Q: The target is an actinomycete RNA polymerase sigma-24 subunit of the ECF subfamily.

Target sequence: MKVPAFPPDGSGFDAFVRQSAAGLLRLGNILTLDRAAAEDLAQETLIRVGLAWPRLRADGNPVGYAQRTMTNLFLNQRRRRRPVPIGTIPEIAREDTALAAVDSTATVRRILASLPPKQRAVIALRYVADLSDDEIGRLLDCAPATVRSQLSRGLSRLRATLTTEG

Starting nanobody: QVQLQESGGGLVQAGGSLRLSCVASGRITGDTAMVWFRQAPGKERKFVAAIIFEIEVYAESVKGRFTISRDNAKNTVHLQMNSLKPEDTAVYYCHSVRLGEFEGYWGKGTQVTVSS

Predicted structure:
Amino acid sequence: MKVPAFPPDGSGFDAFVRQSAAGLLRLGNILTLDRAAAEDLAQETLIRVGLAWPRLRADGNPVGYAQRTMTNLFLNQRRRRRPVPIGTIPEIAREDTALAAVDSTATVRRILASLPPKQRAVIALRYVADLSDDEIGRLLDCAPATVRSQLSRGLSRLRATLTTEG
Amino acid sequence: QVQLQESGGGLVQAGGSLRLSCVASGRITGDTAMVWFRQAPGKERKFVAAIIFEIEVYAESVKGRFTISRDNAKNTVHLQMNSLKPEDTAVYYCHSVRLGEFEGYWGKGTQVTVSS
């Protein structure tokens, strides 16, 4: 008899949530650049992980599933919403660099908002989730070379934005 | 919550070098931007250098003379300051910004004095 492929209850899911919610929230913050939106995205992600929990518990990779789920939800939401154009961001006092302001969390958020969503997703997966090009490629269903190209373009754009004002 | 502590300041003659260090009480992660600012007496705090992801950025006045680097294993960021000039005299502050948490922290500062 039996192969319990999955437990019948949510046992273990609560522990996963406690261990993973902070990391998922950090990923969501970089993706959405808005704390409330990041919380909503993390909550939706964890709901979907919970629905898949019996399979994920048996398969052993719920963290990867959560990261893929969150990133896909974000990218799909961007298709339903227009990105904020750079030209509509309120002007702020100019400085030598975008990080020259004394406290610059809003400035950093604005700089990251200038990235196309796919490039921001690749940067977030690399630097927040600490994923390799190959892991990101599997997550986004693209070749590692495409990941490297998007990462390079994103970092170049950030460098240009951070050094412009000269 | 992160606490930052700078060290390595002091008195040095023009043309000399100093290496500043900033140690964080919490782990510096890949989404942490580390920034150096400086403030001369009676002046506004001004940007010196930053490192974010793999990107290093410098104020024009220090390019080619200062180098920012970090050692994530030791939760430390450094500012190597070469060819120092009297106008580099200031209190140097370390600042961190956690991009994934929308939070910024400041160190207490370390004095650098460059004499003629």

All structures and binding outcomes here are computed predictions, not measurements.

With each chain numbered sequentially, take tryptophan in place of the binder's Glu54, which hydrogen-bonds to target Tyr127, and tyrosine in place of Gly100, whose backbone bonds to target Asn29. Is predicted affinity enhanced over the baseline, the starting nanobody?

A: No, it is greatly diminished. Tyr100 keeps the backbone bond and meets target Arg26, but Trp54 rests on Tyr127 without a hydrogen bond, and the binder shifts. Either bulky ring could be responsible.

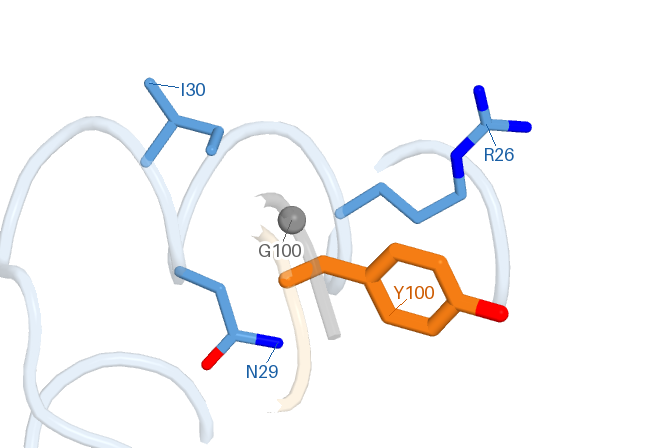
Tyrosine (orange) in place of Gly100 (gray), with target Arg26, Asn29 and Ile30 (blue). The close-ups each come from a single predicted structure, whose polar contacts are dashed; the discussion ignores those that don't recur across predictions.

Q: In CDR2, Phe53 sits among target Leu112, Ile123, Tyr127, Leu155 and Leu158, and Val57 touches target Leu162 and Thr163. Where does a variant with methionine in place of Phe53 and asparagine in place of Val57 stand?

A: Far behind the baseline in predicted binding. Met53 retains only Tyr127, and Asn57 only Leu162. Both mutations probably leave hydrophobic surface poorly covered.

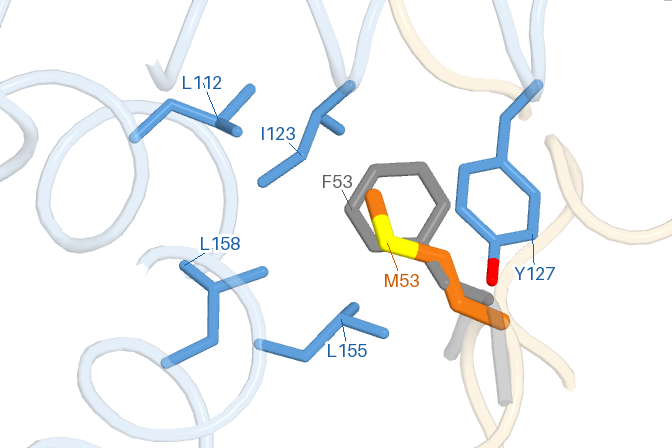
Methionine in place of Phe53, with target Leu112, Ile123, Tyr127, Leu155 and Leu158.

Q: Binder Ile55 lies against target Leu155, Leu158 and Arg159, beside Phe53's pocket. Is affinity gained or lost with valine in place of Phe53 and tryptophan in place of Ile55?

A: A large loss is predicted. The binder shifts, Val53 reaches only target Tyr127, and Trp55 keeps just the two leucines. Bulk next door apparently cannot replace a ring in the pocket.

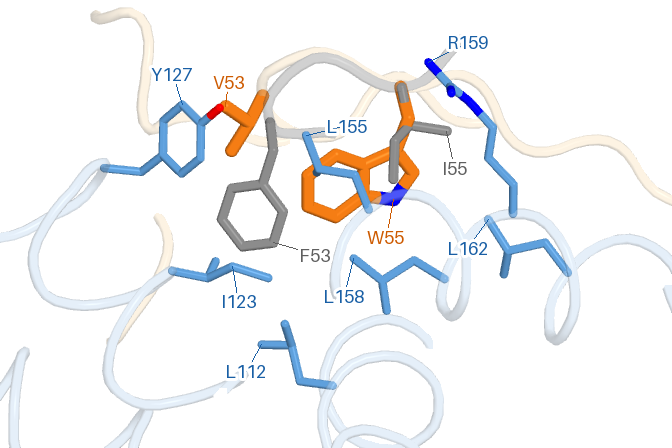
Valine in place of Phe53 and tryptophan in place of Ile55, with target Tyr127, Leu155 and Leu158.

Q: In CDR3, Leu99 touches target Val108 and Leu112, and Phe102 touches target Asn29, Leu33 and Arg35. True or false: aspartate in place of Leu99 with tyrosine in place of Phe102 binds less tightly.

A: True, as modelled. In a shifted pose, Asp99 forms a salt bridge with target Arg109 and a hydrogen bond to Asn29 but leaves Leu112, while Tyr102 finds no lasting partner. The polar gains seem not to repay the lost packing.

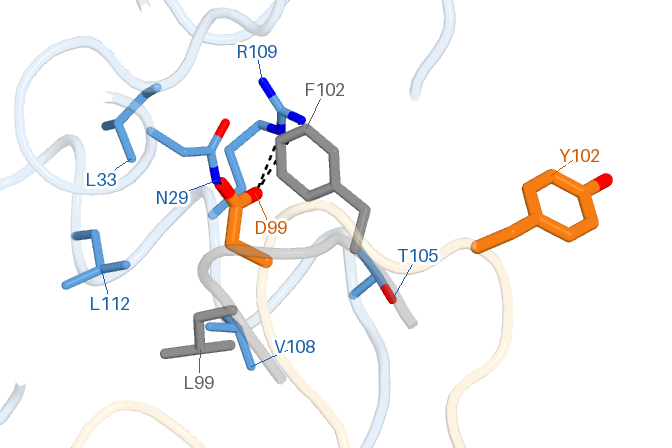
Aspartate in place of Leu99 and tyrosine in place of Phe102, with the old binder overlaid on the new pose near target Asn29, Arg109 and Leu112.

Q: Does glycine in place of Ile55, on the target's Leu155 helix, plus glutamine in place of Phe102, by target Leu33, enhance affinity?

A: No, predicted affinity falls. Gly55 only grazes Leu155, and Gln102 gives up target Asn29 and Leu33, though it hydrogen-bonds to Arg109. The binder shifts, plausibly because two hydrophobic supports are gone.

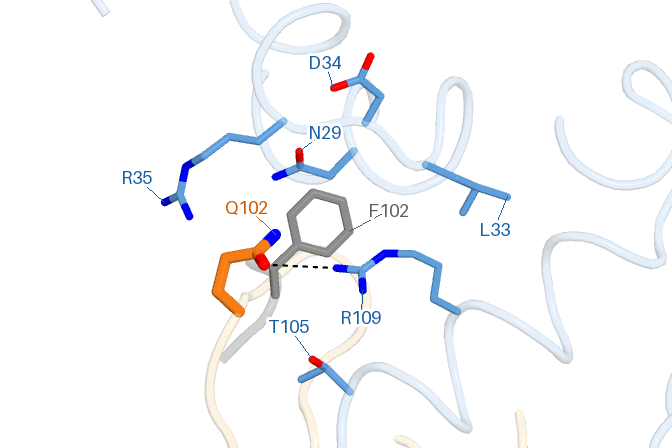
Glutamine in place of Phe102, with target Asn29, Leu33, Arg35 and Arg109.

Q: Take leucine in place of Ile55, on that same helix, and glutamate in place of Val97, which touches target Thr105 from CDR3. Where does this variant stand?

A: Ahead in predicted binding, so it becomes the baseline. The binder resettles, with Glu97 lying against target Ala106 and Val108 and hydrogen-bonding to the Arg109 backbone, while Leu55 touches only Leu155. A carboxylate suits the exposed backbone amides at the start of a helix, which may explain the gain, though the two mutations arrive together.

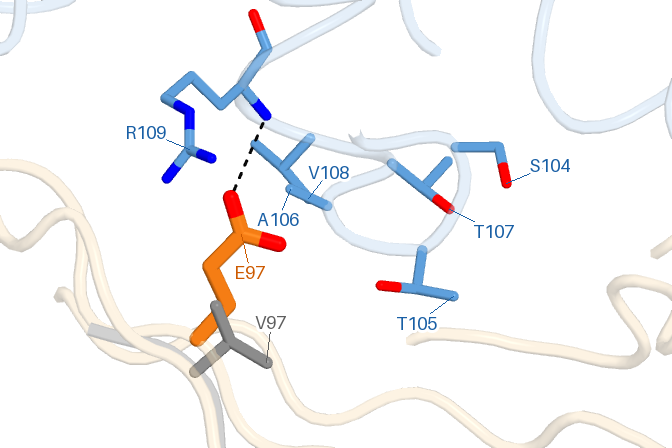
Glutamate in place of Val97, with target Ser104 through Arg109.

Q: Binder Val57 now touches target Arg159 and Leu162, and binder Arg98 lies against the like-charged target Arg26. Does tryptophan in place of each gain or lose affinity?

A: It is predicted to lose heavily. Trp98 still meets Arg26, without the repulsion, but Trp57 keeps only Leu162, and the binder's Glu56 loses its backbone bond to Arg159. The pose shifts, perhaps to accommodate the rings.

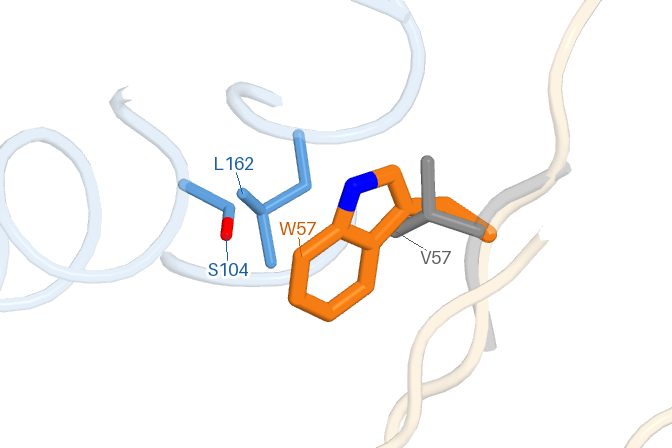
Tryptophan in place of Val57, with the old binder overlaid on the new pose near target Ser104 and Leu162.

Q: Asp31 in CDR1 forms a salt bridge with target Arg26, and Phe53 now touches target Ile123, Tyr127 and Leu155. True or false: glycine in place of Asp31 with tryptophan in place of Phe53 weakens binding.

A: True, by prediction. Trp53 keeps those partners and adds Leu158, while Gly31 merely brushes target Tyr127. The missing salt bridge is a plausible cause, though tryptophan may also fit less well.

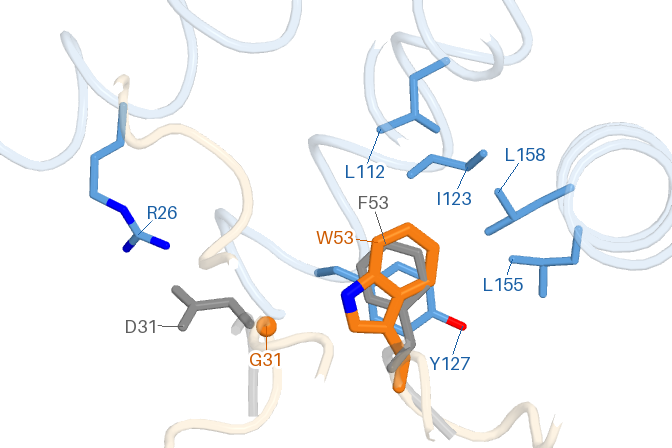
Tryptophan in place of Phe53 and glycine in place of Asp31, with target Arg26, Tyr127 and Leu158.

Q: Binder Gly100 bonds to target Asn29, and Phe102 spans target Asn29, Leu33, Asp34, Arg35 and Arg109. Is affinity enhanced by arginine in place of Gly100 and tryptophan in place of Phe102?

A: No, it is predicted to diminish. Arg100 loses the bond and approaches target Arg35, while Trp102 moves toward target Ile30 and Leu112 as the pose shifts. Charge repulsion and crowding may both contribute.

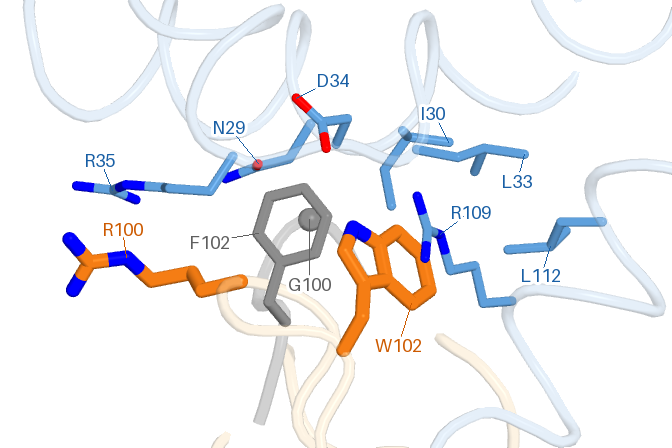
Tryptophan in place of Phe102 and arginine in place of Gly100, with target Ile30, Arg35 and Leu112.

Q: Where does binding stand with only arginine in place of Glu97, which contacts target Ala106, Val108 and the Arg109 backbone?

A: Far behind the baseline, as computed. The binder adopts a different pose, with Arg97 bonding to the backbone of target Val102. This lone mutation supports the idea that the start of the helix prefers a negative charge.

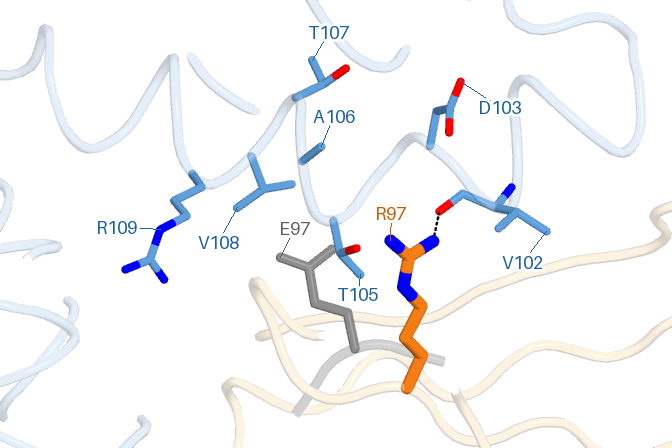
Arginine in place of Glu97, with target Val102, Ala106, Val108 and Arg109.

Q: Binder Ile52 touches target Val108, while binder Gly104 has no consistent partner. Is affinity gained or lost with valine in place of Ile52 and aspartate in place of Gly104?

A: A gain is predicted, and both mutations join the baseline. Val52 only skims target Val108 and Leu158, as Asp104 does Thr105 and Arg109, which explains little. The benefit may be indirect, since binder Ala33 now reaches Val108 and Phe53 regains target Leu112.

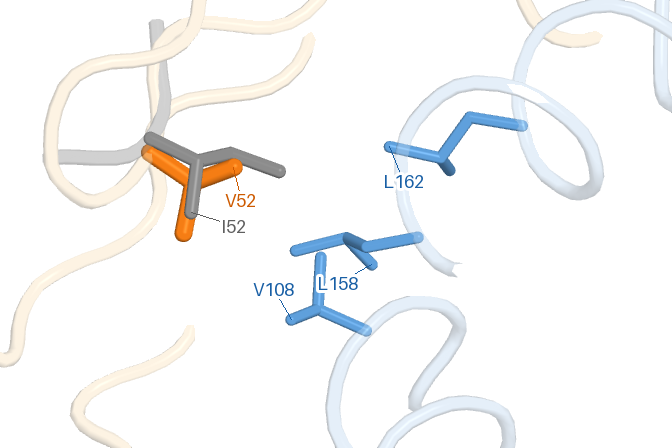
Valine in place of Ile52, with target Val108, Leu158 and Leu162.

Q: Binder Asp31 now lightly touches target Arg26, Tyr127 and Val128, and Gly100 still bonds to target Asn29. True or false: glutamate in place of Asp31 with leucine in place of Gly100 binds less tightly.

A: True, and the predicted drop is large. Glu31 rests on Val128, and Leu100 meets target Arg26, Asn29 and Ile30 without the backbone bond. Phe53 also loses target Leu155 and Leu158, suggesting that the added bulk disturbs packing elsewhere.

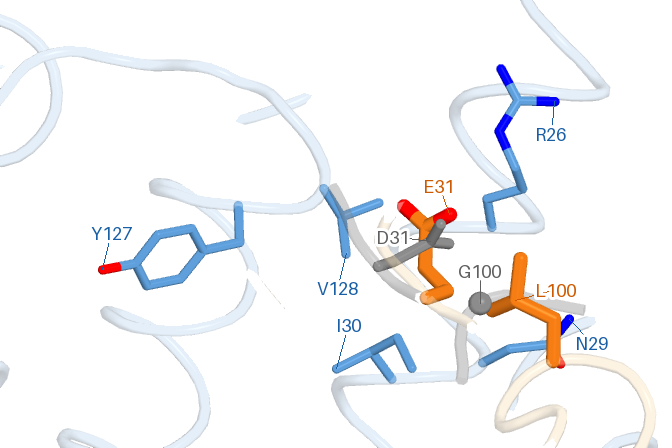
Leucine in place of Gly100 and glutamate in place of Asp31, with target Arg26, Asn29 and Val128.

Q: Binder Leu55 now covers target Leu155, Leu158 and Arg159, while Asp104 skims target Thr105 and Arg109. Does valine in place of Leu55 with asparagine in place of Asp104 enhance affinity?

A: No, modelled affinity declines. Asn104 rests on Thr105, Val55 reaches only Leu155, and binder Glu54 loses its bond to target Tyr127. Either the shorter reach or the lost charge could matter.

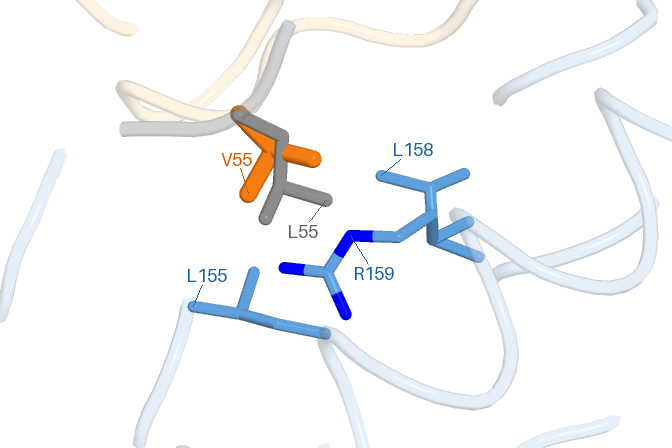
Valine in place of Leu55, with target Leu155, Leu158 and Arg159.

Q: Consider leucine in place of Phe53, which again touches its whole pocket, and histidine in place of Val57, beside target Arg159 and Leu162. Where does that leave binding?

A: Far behind the baseline in the prediction. His57 adds target Leu158, but Leu53 keeps only Tyr127 and Leu155. Leucine is hydrophobic, yet probably too small to span this pocket.

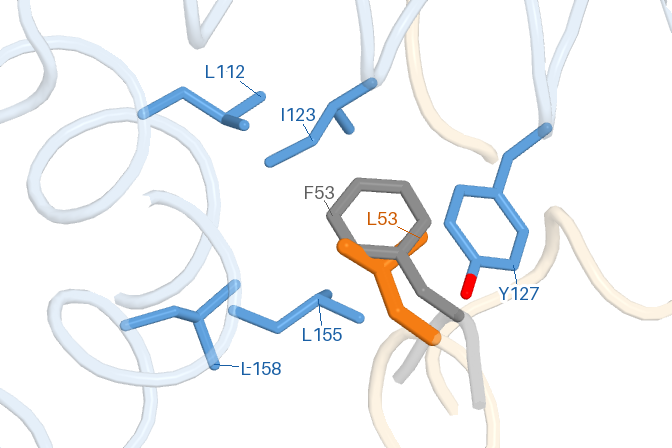
Leucine in place of Phe53, with target Leu112, Ile123, Tyr127, Leu155 and Leu158.

Q: Binder Glu97 now bonds to the backbone of target Thr107, Val108 and Arg109. Is affinity gained or lost with phenylalanine in place of Glu97 and leucine in place of Gly100, the partner of target Asn29?

A: A steep loss is expected. The binder shifts, Phe97 lies on target Ser104 and Thr105, and Leu100 on Asn29, Ile30, Leu33 and Arg109. Both positions lose their hydrogen bonds, which nonpolar contact seemingly cannot replace.

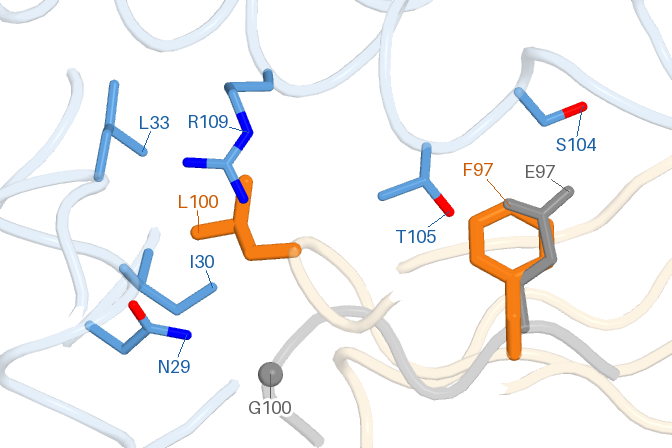
Leucine in place of Gly100 and phenylalanine in place of Glu97, with the old binder overlaid on the new pose near target Asn29, Ser104 and Thr105.

Q: True or false: binding weakens with leucine in place of Phe53, in the hydrophobic pocket, and proline in place of Gly100, at target Asn29.

A: True, by a wide predicted margin. Leu53 holds only target Tyr127, and Pro100 touches Asn29 and Arg35 without the backbone bond. Proline lacks an amide hydrogen and restricts the loop, which may compound an underfilled pocket.

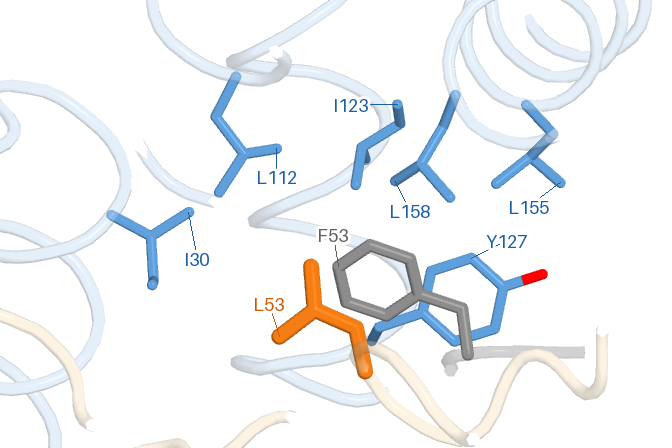
Leucine in place of Phe53, with target Ile30, Leu112, Tyr127 and Leu155.

Q: Is affinity enhanced by leucine in place of Phe102, which contacts target Asn29, Leu33, Asp34, Arg35 and Arg109?

A: Yes, it is predicted to improve, and the mutation is kept. Leu102 has the same partners and the same backbone bond to Arg35, so the contacts do not explain the gain.

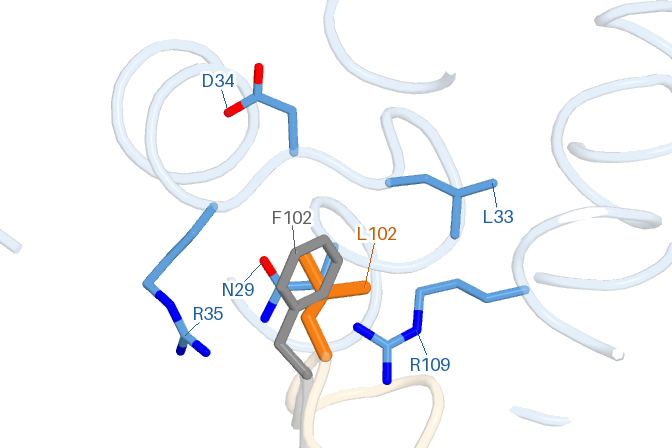
Leucine in place of Phe102, with target Asn29, Leu33, Asp34, Arg35 and Arg109.

Q: Which design comes out best overall?

A: The one carrying Val52, Leu55, Glu97, Leu102 and Asp104. It is predicted to bind far better than the starting nanobody, with a confidently modelled interface.

Its sequence: QVQLQESGGGLVQAGGSLRLSCVASGRITGDTAMVWFRQAPGKERKFVAAIVFELEVYAESVKGRFTISRDNAKNTVHLQMNSLKPEDTAVYYCHSERLGELEDYWGKGTQVTVSS

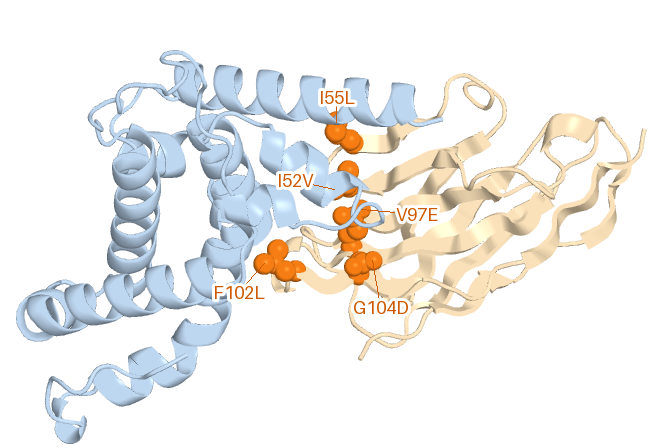
The final complex, with the target pale blue, the binder pale orange and the mutated side chains as orange spheres.

Q: What does this target want from a binder?

A: In CDR2, the predictions favor Phe53 filling the pocket of target Leu112, Ile123, Tyr127, Leu155 and Leu158, with binder Glu54 hydrogen-bonding to Tyr127. The binder's aliphatic Leu55 and Val57 cover the target helix from Leu155 to Leu162.

In CDR3, they favor Glu97 capping the target helix that begins at Thr107, hydrophobic Leu99 against target Val108 and Leu112, and Gly100 bonding through its backbone to target Asn29. Leucine does better than phenylalanine at binder position 102, and Val52 and Asp104 help as a pair.

They argue against arginine at binder position 97, smaller side chains at 53 or 55, and replacing Gly100, although only the first warning rests on an isolated mutation. Added bulk also deserves caution, since its new contacts often come with the loss of existing packing or hydrogen bonds.